# Redesigning a minibinder for a profilin-3-like protein

The target is a profilin-3-like protein from Pleuronectoidei.

Target sequence: MSWDGYISNLMAPTASGKIVTSEAAICGIECLSVWAATQGYRSISTDEIRTLVGPRNNFSSCGPKVAGIKTMLLVDKMDDETAYSLNLKTVTDTDGQRYNLCVGKSLKALLVLKGVVGDVGGDLSAKMFTMVDYLKKNNM

Starting binder sequence: SLTALEQLEKILEGQDKDKNIGFLILMSQLDDIIEEMKKAKKKDKKKVKKKARVLYRQFKVNVKYAKKKGLSSPKIIKAVKKLFKKGYKEIMGN

The two are predicted to dock like this:
């Protein structure tokens, strides 16, 4: 089984033709390792995956790291069946940029999306819902 | 009768399903909208049709993306277009 096709789908343009995803990763929840990712997200660590699959009650005061980058919690609806999304914002980088992140999980996989610079609206969370809903319906 | 997803899964038997996952997901979404339209009250049908139009736009984008990236053969793209159009016409005929 290869997850590369799923990464390609997460990187695809939205219905309006807009590119909104800059990085994507799919990680195993049980093995705590990256199964497939874009280049910048291949460095997501076992500890980072463990944090994201575990309890999230402290994220409002101490946001998780993703690929070494500290984040802040925006909205946690990862277990909400209408959303399936954990929305985070990165700290400001050296170019003055902050990125939206969206994290979700299915039965077997943890998915992480990084937005492009600028306004992504609800497009990352919509992609996350669509993918997690599909994976859950297929016992993945 | 087979859903659009089930029909595409049959077409992809013996082929690389991973490269075509975007189309499998689209067919799953299309099937969901078909079922929603079957249950929709008259007052809600316009909203369901709007969902289908958004999905049709996503479908067109995904076809272009699959061609550009070489993800799917022309034979598969032709079959996917036929399946999507059939389900879309069923929704919009309500």
């Amino acid at each position: 089984m290869s997850w590369d096709g799923y990464i390609s789908n997460l990187m695809a343009p939205t219905a309006s033709g807009k590119i909104v995803t800059s990085e994507a990763a799919i990680c195993g929840i049980e093995c705590l390792s990256v199964w497939a990712a874009t280049q910048g997200y291949r460095s997501i660590s076992t500890d980072e995956i463990r944090t994201l699959v575990g309890p999230r009650n402290n994220f409002s005061s101490c946001g998780p790291k993703v690929a070494g980058i500290k984040t802040m919690l925006l909205v946690d609806k990862m277990d909400d069946e209408t959303a399936y999304s954990l929305n985070l914002k990165t700290v400001t980088d050296t170019d003055g940029q902050r990125y939206n992140l969206c994290v979700g999980k299915s039965l077997k996989a943890l998915l992480v999306l990084k937005g492009v610079v600028g306004d992504v609206g609800g497009d990352l969370s919509a992609k996350m819902f669509t993918m997690v809903d599909y994976l859950k319906k297929n016992n993945m | 009768s087979l859903t659009a997803l089930e029909q595409l899964e049959k077409i992809l038997e013996g082929q690389d399903k991973d490269k075509n996952i975007g189309f499998l997901i689209l067919m799953s979404q299309l099937d969901d909208i078909i079922e929603e339209m079957k249950k929709a009250k008259k007052k809600d049908k316009k909203k369901v049709k709007k969902k289908a139009r958004v999905l049709y736009r996503q479908f067109k984008v995904n076809v272009k993306y699959a061609k550009k990236k070489g993800l799917s053969s022309p034979k598969i793209i032709k079959a996917v277009k036929k399946l999507f159009k059939k389900g879309y016409k069923e929704i919009m005929g309500n």

All structures and binding outcomes here are computer predictions rather than measurements.

## Mutant 1

After changing Ile25 to Asp, how does the binder compare with the parent sequence, meaning the best design so far?

It is predicted to bind far worse. Ile25, in the binder's second helix, rests against the target's Met131 and Tyr134. The mutant has no reliable docked position, probably because burying a charge on this hydrophobic patch is costly.

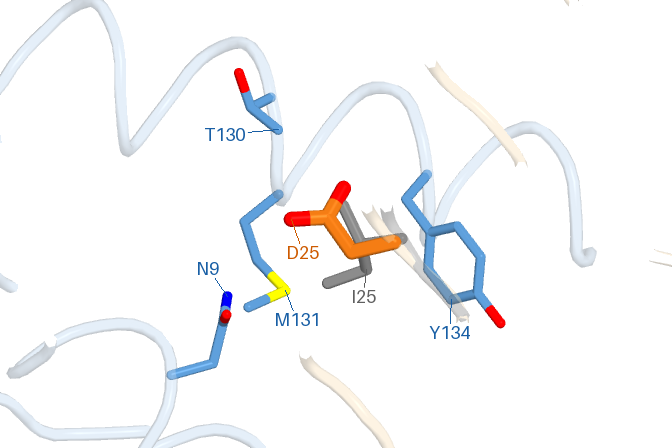
Ile25 to Asp, overlaid on the parent's pose near target Met131 and Tyr134, with the old side chain gray, the new orange and target residues blue. Throughout, dashed lines are the polar contacts of just the one model drawn; the text follows the consensus of the predictions, so the two can differ.

## Mutant 2

What is the binding outcome of Val61 to Ala?

A predicted reduction. Val61, in the third helix, covers the target's loop residues Pro13 and Ala15, while alanine reaches only Ala15. Binder Gln58 also loses its hydrogen bond to Pro13, and binder Asp18 rearranges its bonds. The smaller side chain seems to leave the loop undersupported.

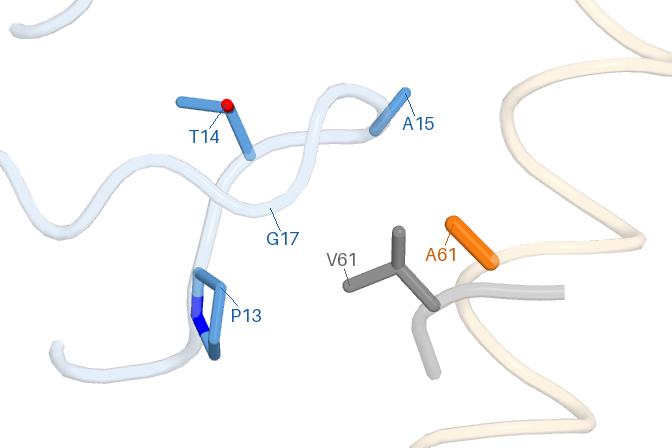
Val61 to Ala beside target Pro13 and Ala15.

## Mutant 3

If Ile21 to Phe were the only difference from the parent sequence, would binding stay the same?

No, it is predicted to drop sharply. Ile21, in the second helix, nestles against the target's Gly5, Tyr6 and Tyr134. Phenylalanine is also hydrophobic, yet the model cannot place the mutant with confidence, suggesting that the ring does not fit.

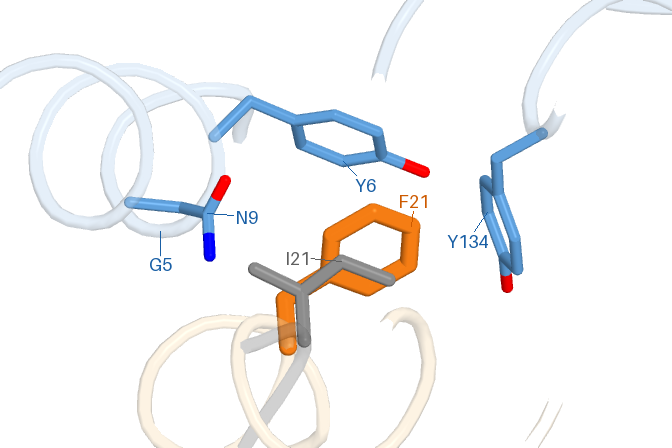
Ile21 to Phe among target Gly5, Tyr6 and Tyr134.

## Mutant 4

How does the Val61 to Gly mutant compare with the parent sequence in affinity?

Its predicted affinity falls far short. Glycine keeps no lasting contact with the target, and binder Gln58 loses its backbone hydrogen bonds to both Pro13 and Ala15. From valine to alanine to glycine, less side chain gives a poorer result. Glycine may also loosen the helix.

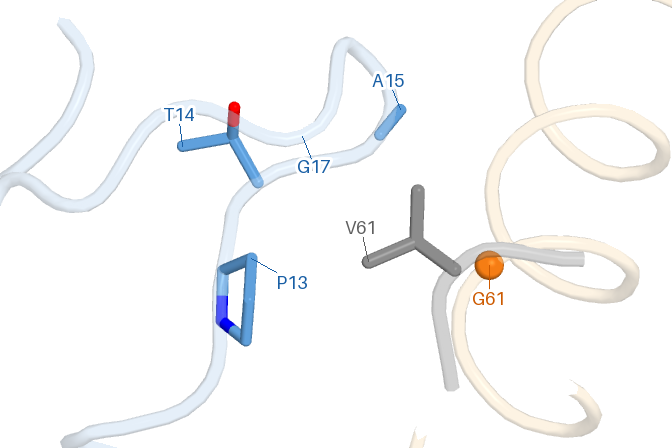
Val61 to Gly beside target Pro13 and Ala15.

## Mutant 5

Would Asp18 to Gln with Leu24 to Tyr make the binder hold on more firmly?

No, much less firmly, the model predicts. In the second helix, Gln18 touches the target's Ser2 and Tyr6 but lacks aspartate's hydrogen bond to the Ser2 backbone. Tyr24 leans on target Tyr134, which leucine only grazes. Binder Ile21 and Tyr65 also lose contacts, and neither replacement can be blamed alone.

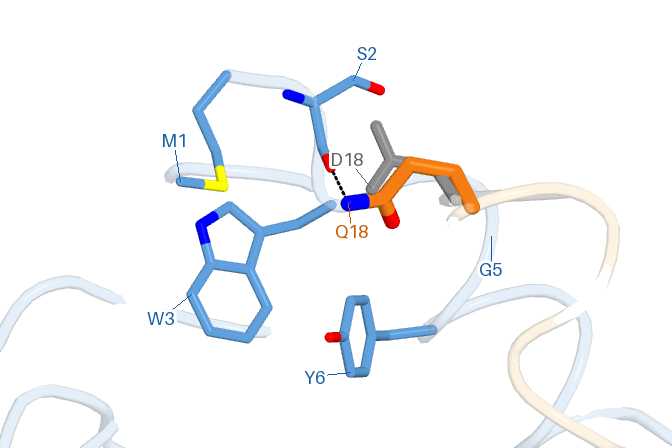
Asp18 to Gln near target Ser2 and Tyr6.

## Mutant 6

Following Tyr65 to Arg, how does the binder compare with the parent sequence?

It is expected to bind far worse. Tyr65, in the third helix, lies against the target's Ala12 and Pro13 and hydrogen-bonds to the Ser8 backbone. Arginine keeps only the Ala12 contact. A flexible, charged chain apparently cannot substitute for a flat ring tipped with a hydroxyl.

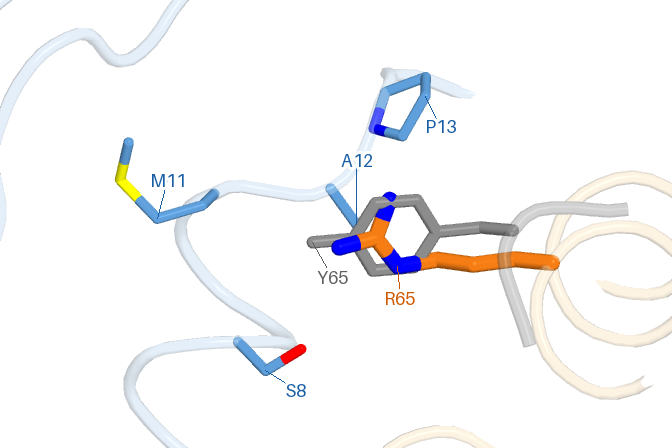
Tyr65 to Arg near target Ser8, Ala12 and Pro13.

## Mutant 7

What happens to binding with Arg57 to Phe plus Tyr65 to Arg?

A large predicted reduction. Phe57, in the third helix, touches target Ala15 as arginine does. Arg65 again keeps only Ala12, and binder Gln58 loses its hydrogen bonds to the target loop. Since Arg65 is very damaging alone, this says little about Phe57.

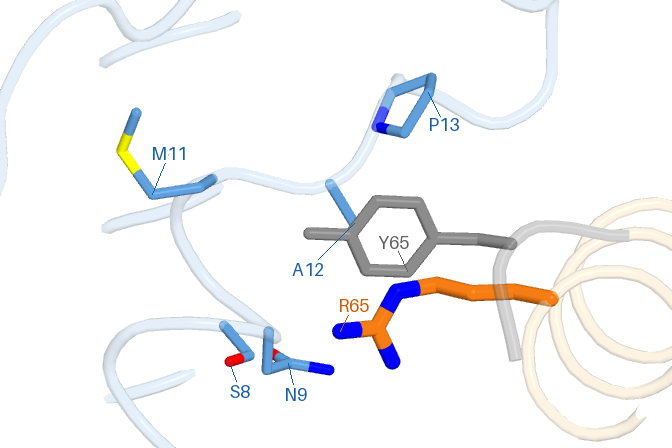
Tyr65 to Arg near target Ser8, Ala12 and Pro13.

## Mutant 8

With Gly22 to Arg as the only change, would binding hold steady?

No, computed binding decreases greatly. Gly22, in the second helix, just brushes the target's Asn9. Arginine presses on Asn9 and hydrogen-bonds to Ser8, but binder Tyr65 loses its own bond to Ser8. The new side chain may be crowding out a more valuable interaction.

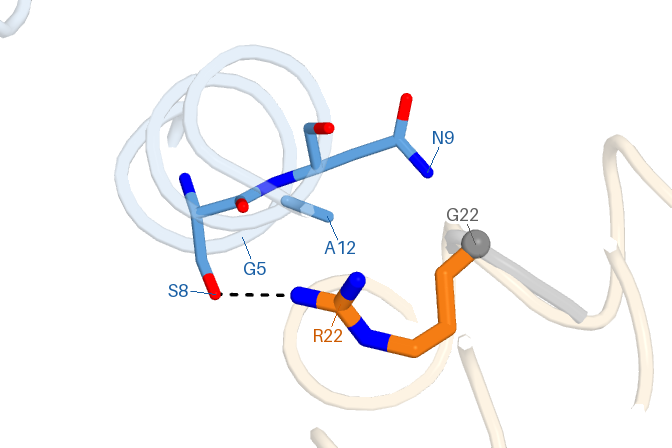
Gly22 to Arg beside target Ser8 and Asn9.

## Mutant 9

How does the affinity of Ile25 to Phe compare with that of the parent sequence?

It is predicted to fall far below it. Isoleucine's fit against the target's Met131 and Tyr134 gives way to an uncertain docking. Taken with the aspartate mutant, this suggests that the site needs both hydrophobicity and a compact shape.

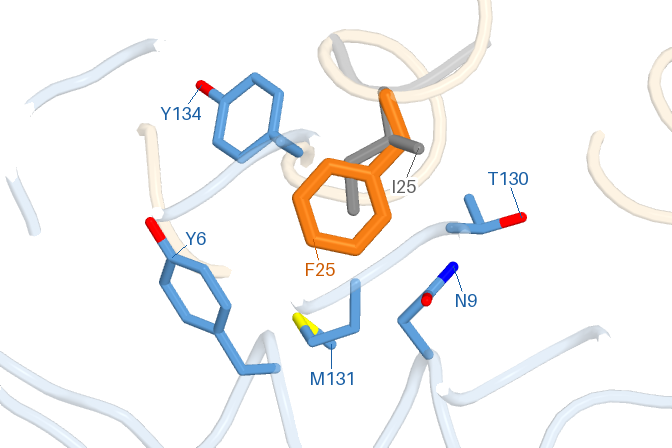
Ile25 to Phe near target Met131 and Tyr134.

## Mutant 10

Would Arg57 to Ile give a firmer hold on the target?

No, the modelled hold is much weaker. Both side chains touch target Ala15, and the only loss is a distant hydrogen bond from binder Asp18 to Ser2. The contacts do not explain so large a drop, though the lost positive charge may matter.

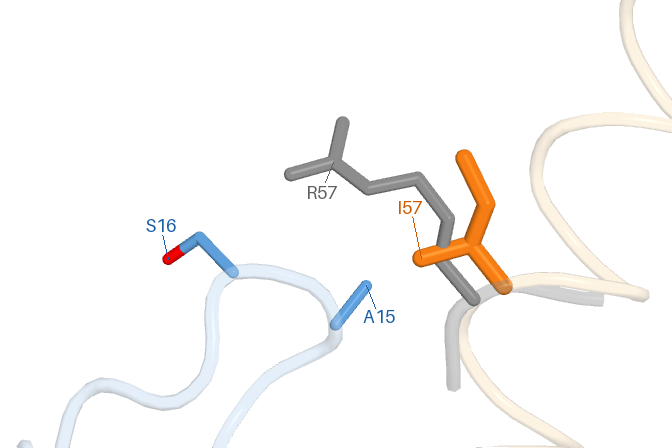
Arg57 to Ile beside target Ala15 and Ser16.

## Mutant 11

Following Val54 to Lys, how does binding compare with the parent sequence?

The mutant is predicted to bind better, and it becomes the parent sequence. Position 54, in the third helix, only skims target Ala15 with either residue, so contacts do not account for the gain. Lysine may simply suit a helical site at the interface's edge better than valine.

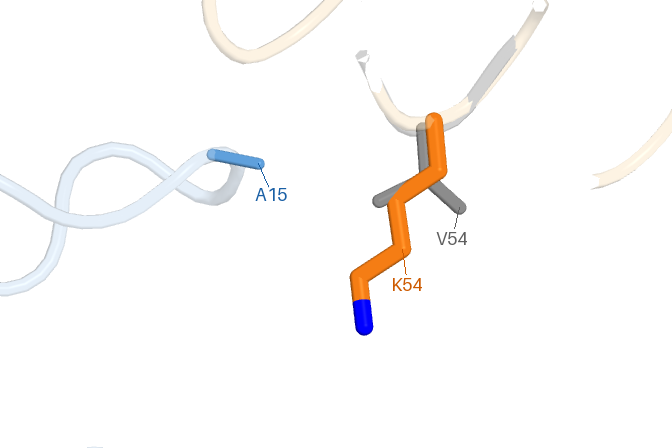
Val54 to Lys near target Ala15.

## Mutant 12

What is the outcome of Gly22 to Arg together with Asp32 to Glu?

A steep reduction in predicted binding. Glu32, in the second helix, keeps aspartate's salt bridge to target Lys137 and its proximity to the like-charged Asp133. Arg22 again bonds to target Ser8, while binder Tyr65 and Gln58 lose their backbone hydrogen bonds. Arg22 is the likelier cause, given its effect alone.

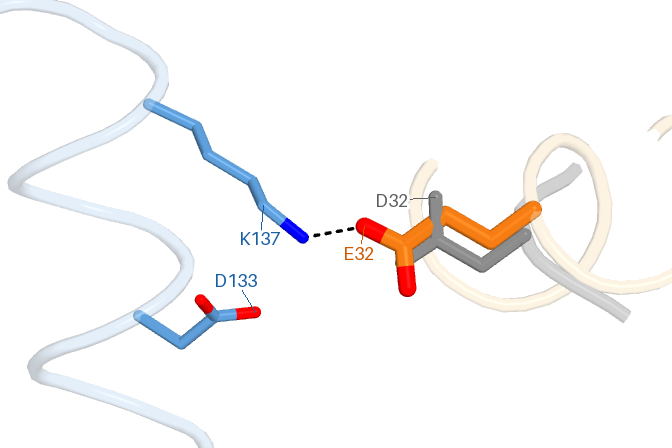
Asp32 to Glu near target Asp133 and Lys137.

## Mutant 13

If only Ser28 to Asp and Tyr65 to Gln were changed, would binding remain the same?

No, it is expected to fall heavily. Asp28, in the second helix, keeps serine's contact with target Tyr134 and gains a salt bridge to Lys137, but sits near the negative Asp133. Gln65 retains only the contact with target Pro13, and the binder shifts position. Either replacement could be responsible.

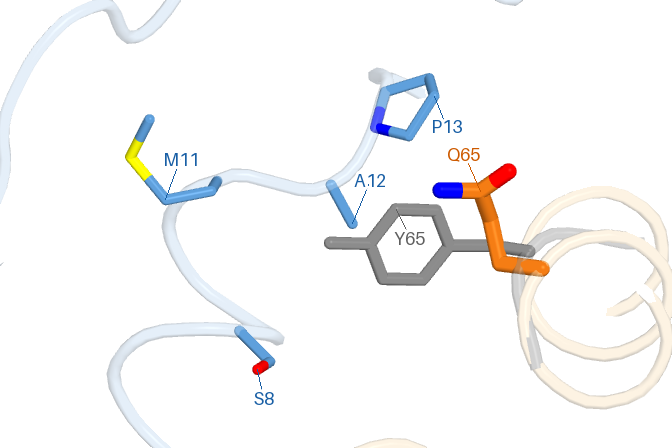
Tyr65 to Gln near target Ser8, Ala12 and Pro13.

## Mutant 14

How does Asp32 to Tyr with Gln58 to Ser compare with the parent sequence?

Its computed affinity is far lower, and no trustworthy complex emerges. Tyrosine lacks the charge to pair with target Lys137, and serine is probably too short for the hydrogen bonds that Gln58, in the third helix, makes to the Pro13 and Ala15 backbone. The effects cannot be separated.

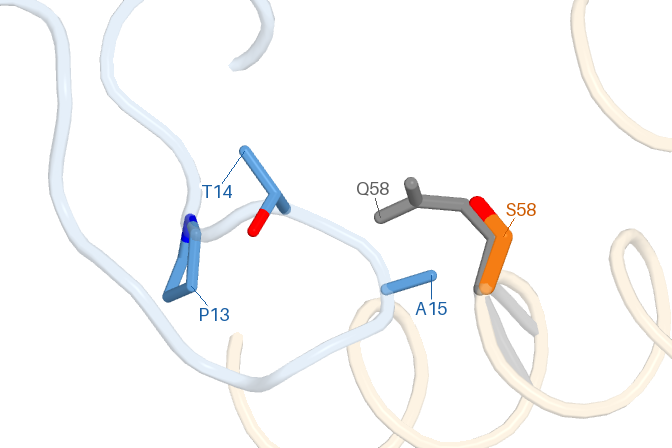
Gln58 to Ser, overlaid on the parent's pose beside target Pro13, Thr14 and Ala15.

## Mutant 15

Would the binder grip more firmly with Leu24 to Val?

No, less firmly, according to the prediction. Valine makes fuller contact with target Tyr134 than leucine does, but binder Ser28 loses its own contact with that ring. The trade may be unfavorable, and valine is also less suited to a helix.

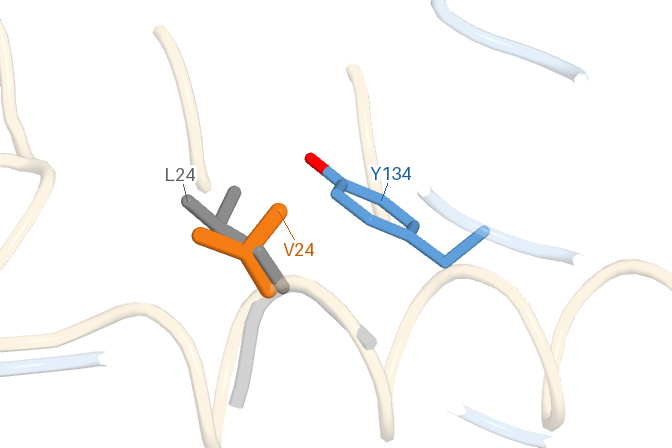
Leu24 to Val beside target Tyr134.

## Mutant 16

Following Asp18 to Glu and Arg57 to Lys, how does the binder compare with the parent sequence?

It is predicted to bind comparably, and the parent sequence stays. Asp18 here rests on target Ser2, whereas Glu18 lightly brushes Ser2, Gly5 and Tyr6. Lys57, like arginine, grazes target Ala15. Both replacements conserve charge, which may be why the pair is tolerated.

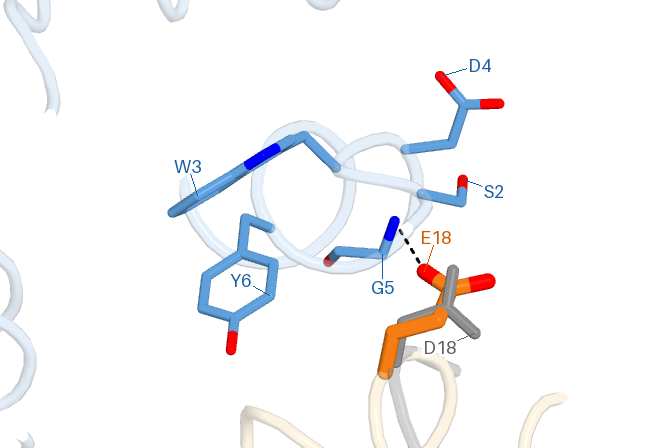
Asp18 to Glu near target Ser2, Gly5 and Tyr6.

## Mutant 17

What does Leu24 to Val with Gln58 to Tyr do to binding?

It brings a large predicted reduction. Val24 again meets target Tyr134. Tyr58 lies against the target's Thr14 and Ala15 but makes neither of glutamine's backbone hydrogen bonds. The drop exceeds that of Val24 alone, suggesting that those bonds matter.

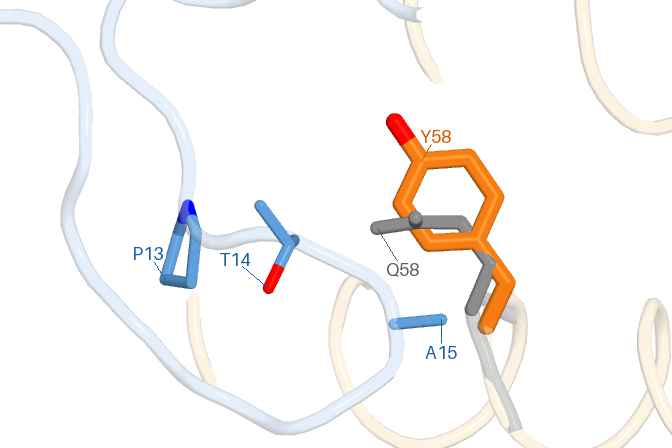
Gln58 to Tyr beside target Pro13, Thr14 and Ala15.

## Mutant 18

Would binding stay the same with Asp18 to Asn and Gln58 to Met?

No, it is modelled to decrease. Asn18 hydrogen-bonds to the target's Ser2 backbone, which Asp18 only touches in this parent sequence. Met58 contacts target Thr14 and Ala15 but has no amide to bond with the loop, a loss that plausibly outweighs the gain.

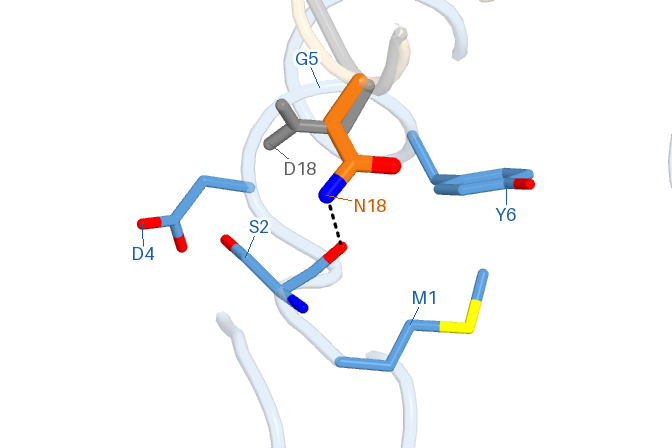
Asp18 to Asn near target Ser2 and Gly5.

## Mutant 19

How does Leu5 to Ala with Asp18 to Asn compare with the parent sequence in affinity?

It is predicted to outperform it, and both replacements are kept. Position 5, in the first helix, has no lasting target contact with either residue. Asn18 again bonds to the target's Ser2 backbone, now with Gln58 intact. That bond is a plausible explanation, but neither replacement is tested alone.

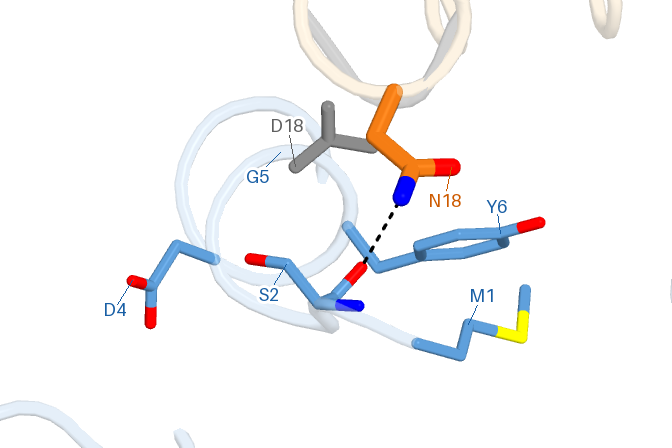
Asp18 to Asn near target Ser2 and Gly5.

## What the predictions favor

The best design carries Leu5 to Ala, Asp18 to Asn and Val54 to Lys. It is predicted to bind far better than the starting binder, with a confidently modelled interface.

Final binder sequence: SLTAAEQLEKILEGQDKNKNIGFLILMSQLDDIIEEMKKAKKKDKKKVKKKARKLYRQFKVNVKYAKKKGLSSPKIIKAVKKLFKKGYKEIMGN

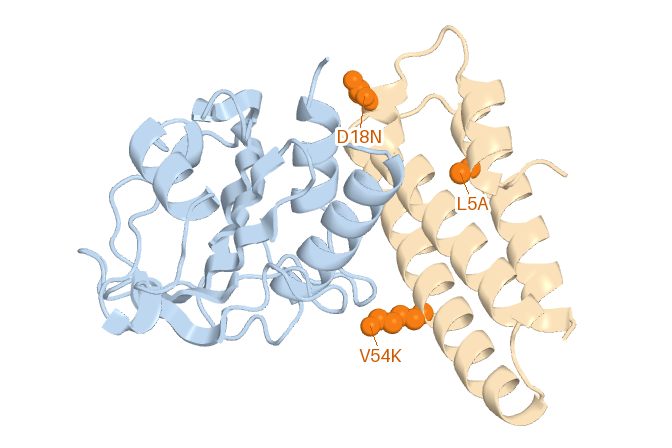
The final complex, with the target pale blue, the binder pale orange and the changed side chains as orange spheres.

On the binder's second helix, the predictions favor compact, hydrophobic Ile21 and Ile25 against the target's Gly5, Tyr6, Met131 and Tyr134. Around them, Asn18 bonds to target Ser2, Ser28 touches Tyr134 and Asp32 pairs with Lys137.

On the third helix, they favor an amide at Gln58 for the target loop's backbone, Val61 to cover Pro13 and Ala15, and the ring and hydroxyl of Tyr65 for Ala12, Pro13 and Ser8. Positive side chains appear to suit peripheral positions 54 and 57.

They argue against phenylalanine at 21 or 25, aspartate at 25, arginine at 22, valine at 24, isoleucine at 57, shrinking Val61, and any new contact that costs Gln58 or Tyr65 a hydrogen bond to the target's backbone.